Tuning a minibinder against a Spironucleus winged-helix protein

The target is an E2F/DP family winged-helix DNA-binding domain-containing protein from Spironucleus salmonicida, or possibly one domain of it: MSLSAITQKITVFLQQRDYVSFSNKELGYRLGITTTRISDVLNVLASVLILNRKNRNFIWKRCDIIHQFQAFYASLDSEGRNTSIFEHTKTVVFKLKSGHELDKDRRTYDVLAVLRALGVINKNRNWSLNGEPVNTSHLSLLPTYEVDTGLVYQFSFGYEFDL

The starting design is an 83-residue minibinder: QEYFSLRLEFGSLKEMEKFFEAMLKQFLKDIAEDYKERAENEDDPEEIAALKKLYEKDVAERYAKHERDVAAYAKYLERRRRQ

Backbone model:
């Protein structure tokens, strides 16, 4: 399953809910996706403020994905601090914002595939943003509601060696 | 790097090899789909060639990782047997 297809499957799952909290392993188990593959997508979504990272969980609160991304874009003022995919997502978006050339490496292509599948960027000849930036003053946390967190199941003693 | 990442117990070396081969096959299938999609979205022949090189590099690195994983687990089993 490609990162684009994983992103779309995650988006369909999230958009059915006002609030959900899950680990990468819990959602991977529910969606039939390996922890390694889903972790990359979830960390991209968290970097661009579509998900919140808290401890070892990701938290979804219903939002307009395009507007949430545009708010992130408007507030972004520097590259990421390290080479993790969470921070590299900031580097990729910053380069798009500043008109700098993107790196031609796997991690950059992985980030671009996820962002394209979200509908927040597109590629005609060059990567570019979809829609206009949103004023960050309009961002707010939605009220917390009881939602289906359905993922009580923990991984069994499975192989996790360099997932 | 914690030992919990090797807490799978296999009844034989053959069972361990089957598990690692299944993980390898799934990874190779996943990245083949990724690079196919990326190439289909690209019009520039130079970019398509660069994607092919990246794909070949990722495949080679994953095979190398597989060999390291098999070797590491074999060493783990040997250590357990001596205790």
């Amino acid at each position: 399953m490609s990162l684009s297809a994983i992103t779309q499957k995650i988006t369909v799952f999230l958009q059915q809910r006002d609030y959900v909290s899950f680990s990468n392993k819990e959602l991977g188990y529910r969606l039939g996706i390996t922890t390694t593959r889903i972790s990359d997508v979830l960390n991209v979504l968290a970097s661009v403020l579509i998900l919140n990272r808290k401890n070892r969980n990701f938290i979804w609160k219903r939002c307009d994905i395009i507007h949430q991304f545009q708010a992130f874009y408007a507030s972004l003022d520097s590259e990421g601090r390290n080479t993790s995919i969470f921070e590299h997502t900031k580097t990729v978006v910053f380069k798009l914002k500043s008109g700098h050339e993107l790196d031609k490496d796997r991690r950059t292509y992985d980030v671009l595939a996820v962002l394209r599948a979200l509908g927040v960027i597109n590629k005609n000849r060059n990567w570019s943003l979809n829609g206009e930036p949103v004023n960050t003053s309009h961002l707010s946390l939605l009220p917390t509601y009881e939602v289906d967190t359905g993922l009580v199941y923990q991984f069994s003693f499975g192989y996790e060696f360099d997932l | 790097q914690e030992y919990f990442s090797l807490r799978l117990e296999f009844g034989s070396l053959k069972e361990m090899e089957k598990f690692f081969e299944a993980m390898l096959k799934q990874f190779l299938k996943d990245i083949a789909e990724d690079y196919k999609e990326r190439a289909e979205n690209e019009d520039d022949p130079e970019e398509i060639a660069a994607l092919k090189k990246l794909y070949e590099k990722d495949v080679a690195e994953r095979y190398a990782k597989h060999e390291r994983d098999v070797a590491a687990y074999a060493k783990y089993l040997e250590r357990r047997r001596r205790q």

The site includes the target's N-terminal residues M1 to S4, the positively charged R37, a stretch from K104 to R116 with K123 and W127 nearby, and the C-terminal tail. The binder meets it mainly with two helices.

All structures and outcomes here are computed, so each gain or loss in binding is a prediction rather than a measurement. Every variant is compared with the parent, the best design up to that point.

The first change is L54F, in the binder's second helix, where leucine rests against the target's D105 and Y109. The variant is predicted to bind worse. It cannot be placed confidently on the target, so the idea that the ring is too bulky remains a guess.

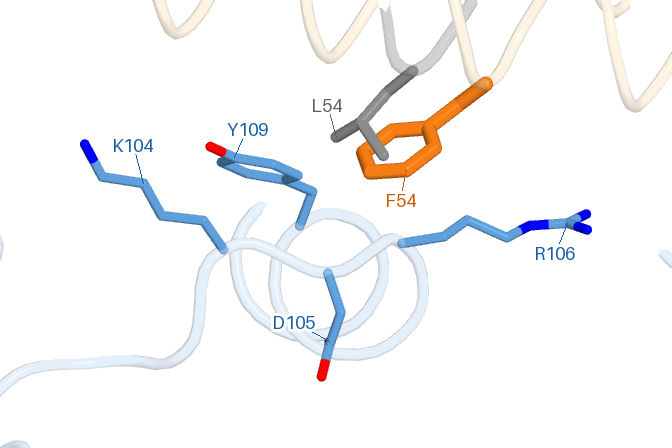
L54F beside the target's K104, D105, R106 and Y109, with the old side chain gray, the new one orange and target residues blue. These views use one predicted model apiece and draw its polar contacts as dashes; the text goes by what most predictions agree on, which may be fewer bonds.

L51R replaces another second-helix leucine that leans on the target's Y109. Predicted binding is far weaker. No reliable pose emerges, but a long, charged side chain is plausibly a poor substitute for a compact hydrophobic one here.

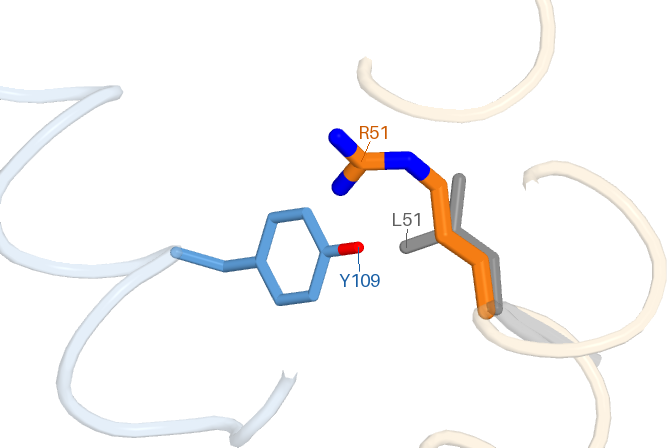
L51R and the target's Y109, with the variant laid onto the parent's pose.

L6G removes a side chain in the binder's N-terminal loop that only grazes the target's Y159. The change is expected to help, and this variant becomes the parent. The pose shifts, and glycine makes no lasting contact. Extra loop flexibility may matter, though the contacts do not explain the gain.

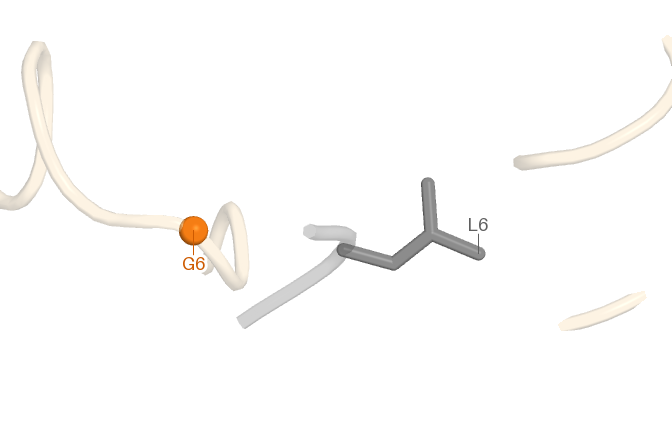
L6G, with the old binder laid onto the new pose.

In the first helix, E37L replaces a glutamate that hydrogen-bonds to the target's S2 and S4. This is predicted to be severely damaging, and the resulting pose is uncertain. Leucine's side chain cannot form hydrogen bonds, so it probably leaves those serines without a partner.

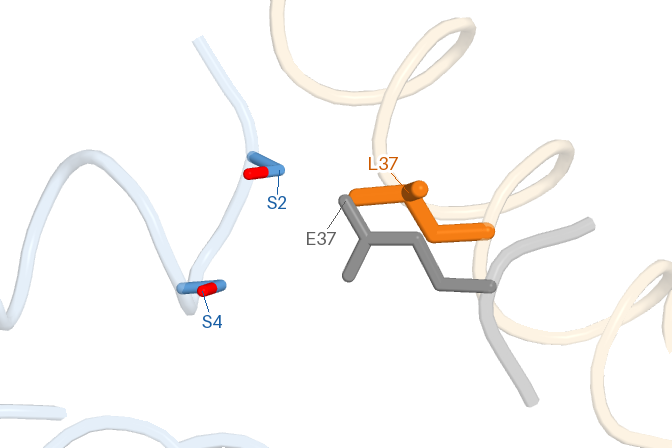
E37L with the target's S2 and S4.

F4Y adds a hydroxyl to a binder loop residue that has no steady hold on the target. Predicted binding is about the same, and the parent stays. The binder shifts, but tyrosine finds no lasting partner either.

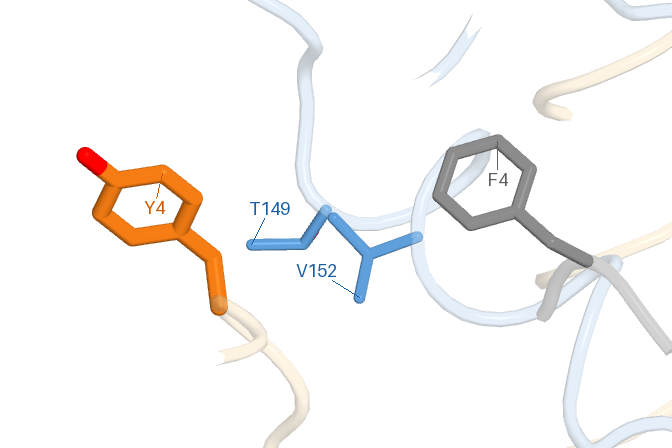
F4Y near the target's T149 and V152, with the old binder laid onto the new pose.

D30E and E33G come together in the first helix. The binder's D30 hydrogen-bonds to the backbone of the target's M1 and forms a salt bridge with its R37, while binder E33 lies against target M1 and S2 and hydrogen-bonds to their backbone. The pair is expected to hurt. In the shifted pose, E30 merely touches the arginine, G33 holds nothing, and binder D34 no longer rests on target S2. Lost polar bonds are the likely cause, but neither change can be blamed alone.

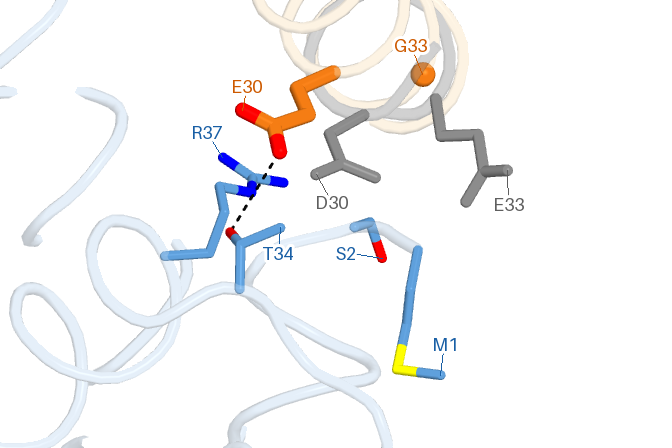
D30E and E33G with the target's M1, S2, T34 and R37.

A72V enlarges a second-helix alanine that makes no regular contact with the target. It is predicted to be tolerated, without benefit, and is not kept. The pose moves and valine meets the target's last residue, L163, a contact that seems to add little.

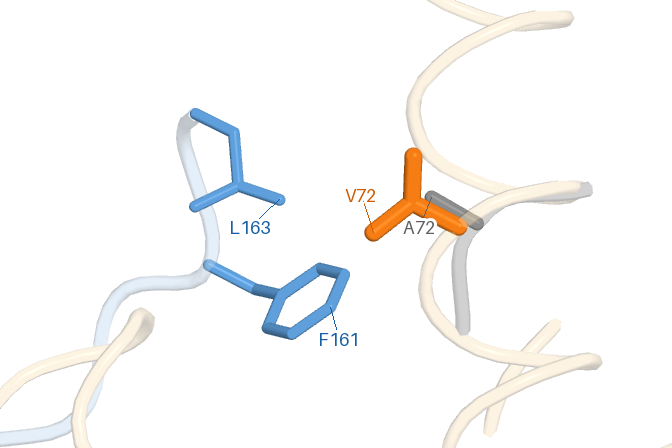
A72V near the target's F161 and L163, with the old binder laid onto the new pose.

R38Y replaces a first-helix arginine that lies against the target's Y109 and forms a salt bridge with its D110. The variant is predicted to bind better and becomes the parent. Tyrosine still touches Y109, hydrogen-bonds to D110 and also reaches the target's A113. As the pose adjusts, binder E37 loses its hydrogen bond to target S2. Tyrosine may suit this mixed surface because its ring covers nonpolar atoms while its hydroxyl can partner the aspartate.

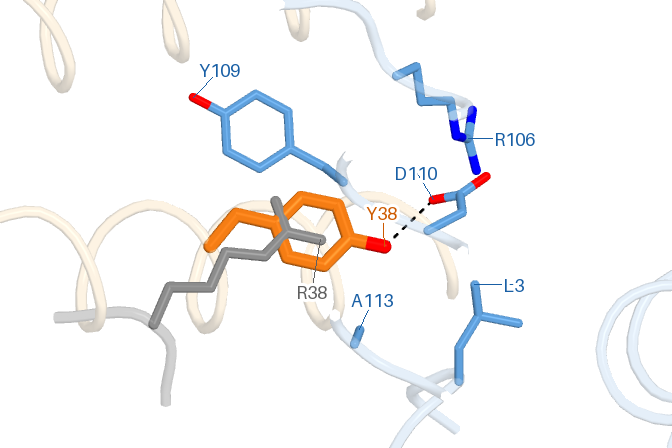
R38Y with the target's L3, R106, Y109, D110 and A113.

The next variant combines N41W and D58H. At the end of the first helix, N41 hydrogen-bonds to the target's R116; in the second, D58 forms a salt bridge with the target's R106. Predicted binding is stronger, and both changes are carried forward.

Tryptophan nestles among the target's Y109, L112, A113, R116, K123 and W127, with a backbone hydrogen bond to K123, while histidine touches and hydrogen-bonds to R106. In the shifted pose, binder D30 rests on target M1, and binder E37 and E42 gain salt bridges to target R116 and K104, respectively. Burying a large ring is an appealing explanation, but neither change is tested alone.

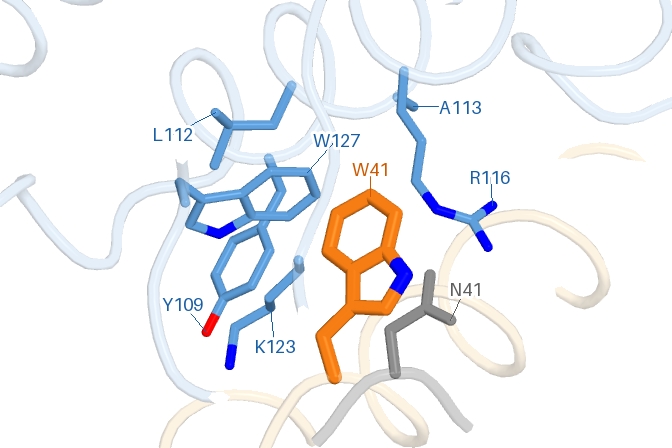
N41W with the target's Y109, L112, A113, R116, K123 and W127.

Y3F, in the binder's loop, is paired with A72V; neither old residue consistently reaches the target. Predicted binding is essentially unchanged, so the parent stays. With the pose shifted, F3 touches the target's T34, apparently to little effect, and V72 has no steady partner.

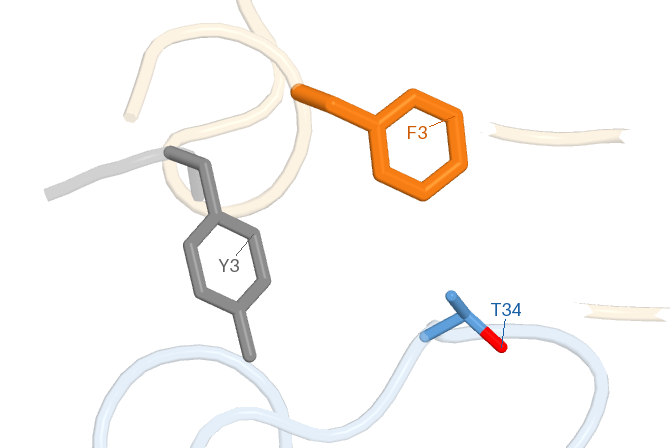
Y3F and the target's T34, with the old binder laid onto the new pose.

D34Q and K65Q each remove a charge. In the first helix, D34 touches the target's S2, hydrogen-bonds to its L3 backbone and forms a salt bridge with its R37, though it also sits near the target's like-charged D110. In the second, K65 rests on target D162. The variant is inferior by the score. After a shift in pose, Q34 lies against S2 and L3 and keeps the backbone bond, but only hydrogen-bonds to R37. Q65 loses contact, and binder E33 loses its bond to the S2 backbone. The salt bridge may be worth more than relief from the repulsion, although K65Q could also be responsible.

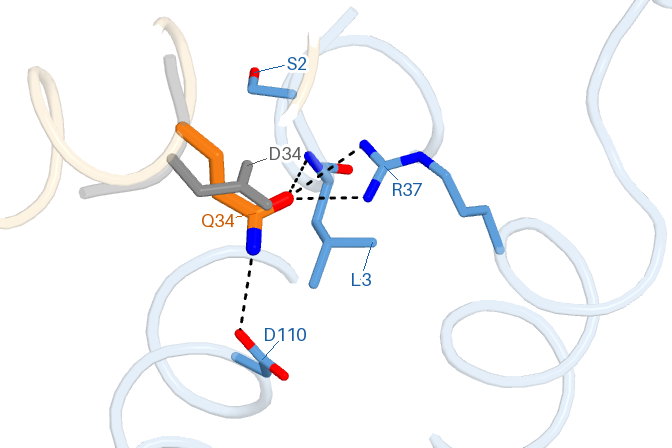
D34Q with the target's S2, L3, R37 and D110.

Y3F returns alongside E47D. The binder's Y3 has no stable contact, while E47, in the second helix, touches the target's K104. The pair is predicted to be neutral and is not kept. The pose shifts, F3 stays unengaged, and D47 keeps the lysine contact and adds a salt bridge. Such bridges often gain little when water competes for the charges, which may apply here.

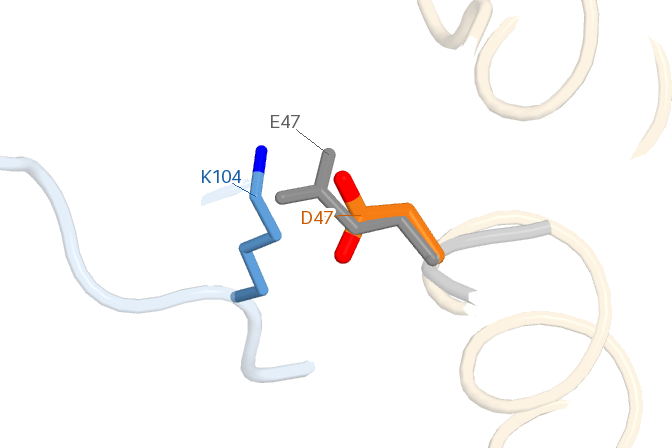
E47D with the target's K104.

R68Q replaces a second-helix arginine with no lasting target contact. The variant is level with the parent by the score and is set aside. Glutamine finds no partner either, although a shift brings binder F4 against target Y159.

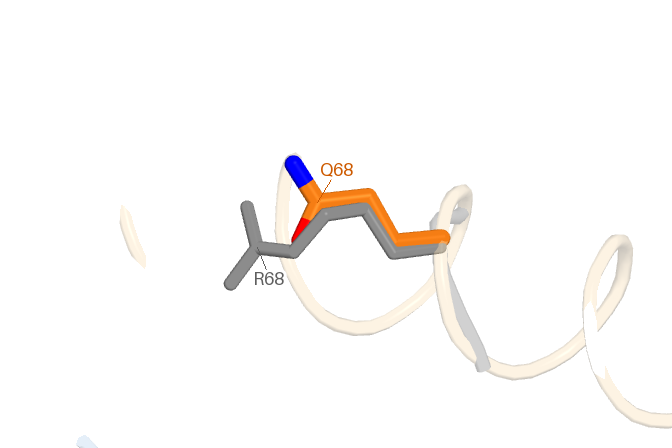
R68Q, with the old binder laid onto the new pose.

A72V is now tried alone on this parent, whose alanine still has no hold on the target. It is expected neither to help nor to hurt, and the parent stays. The pose shifts without giving valine a steady contact.

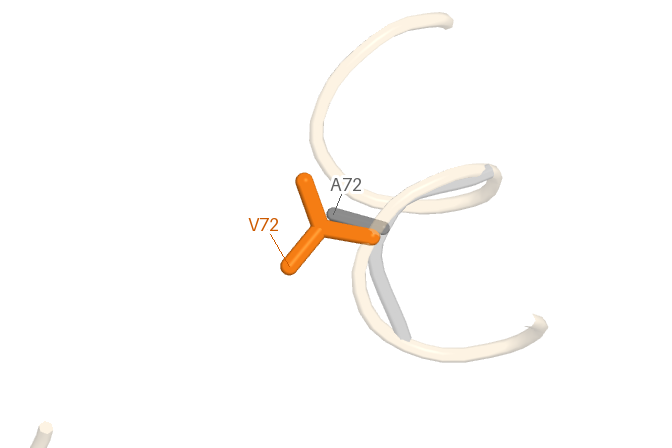
A72V, with the old binder laid onto the new pose.

F4Y comes up again in a different setting, since the binder's F4 now leans on the target's Y29. The variant is predicted to bind about as well and is not adopted. The pose moves and tyrosine loses that contact, suggesting that it contributes little.

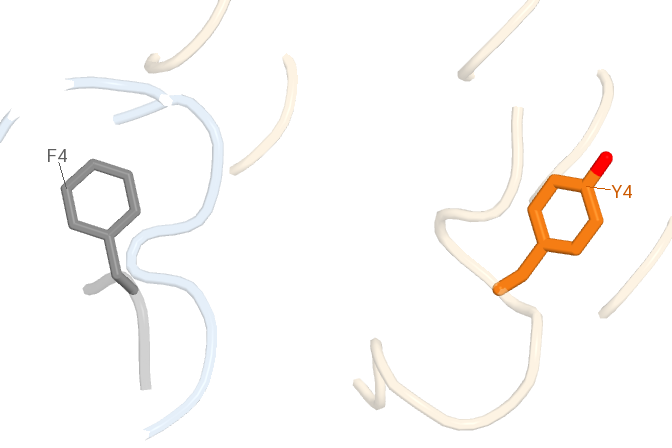
F4Y, with the old binder laid onto the new pose.

F4Y and A72V are then combined, replacing the ring that touches target Y29 and the unengaged alanine. Predicted binding stays about the same, and the parent stands. Neither new residue holds the target in the shifted pose, which fits both positions being peripheral.

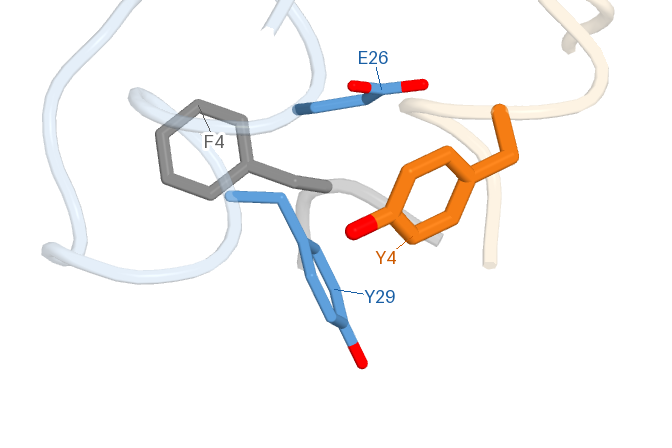
F4Y near the target's E26 and Y29, with the old binder laid onto the new pose.

The best design carries L6G, R38Y, N41W and D58H. It has a confidently modelled interface and is predicted to bind far better than the starting design.

Its sequence is: QEYFSGRLEFGSLKEMEKFFEAMLKQFLKDIAEDYKEYAEWEDDPEEIAALKKLYEKHVAERYAKHERDVAAYAKYLERRRRQ

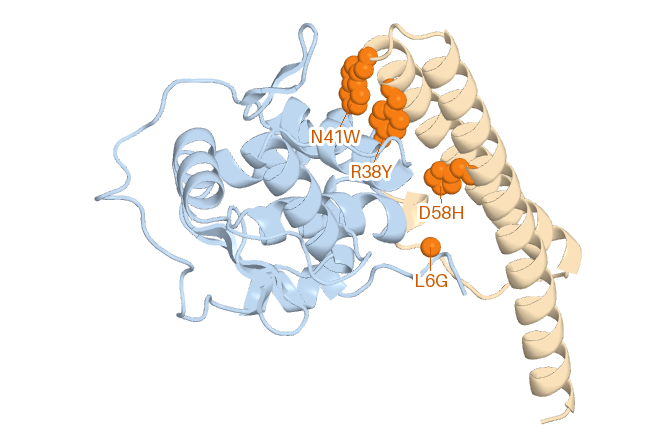
The whole final complex, with the target pale blue, the binder pale orange and side chains that differ from the start as orange spheres.

The predictions favor a binder that covers the surface around the target's Y109 with aromatic and hydrophobic side chains: tyrosine at binder position 38, leucines at 51 and 54, and tryptophan at 41. The tryptophan is supported only together with histidine at 58, which meets target R106. They also favor an acidic face on the first helix, where D30, E33, D34 and E37 engage the target's N-terminus, R37 and R116. Glycine is preferred to leucine at binder position 6, for unclear reasons.

The changes to avoid in the binder are arginine at 51 and leucine at 37 above all, then phenylalanine at 54 and the pairs D30E with E33G and D34Q with K65Q. The substitutions tried at positions 3, 4, 47, 68 and 72 make little difference to predicted binding, even when they add a contact.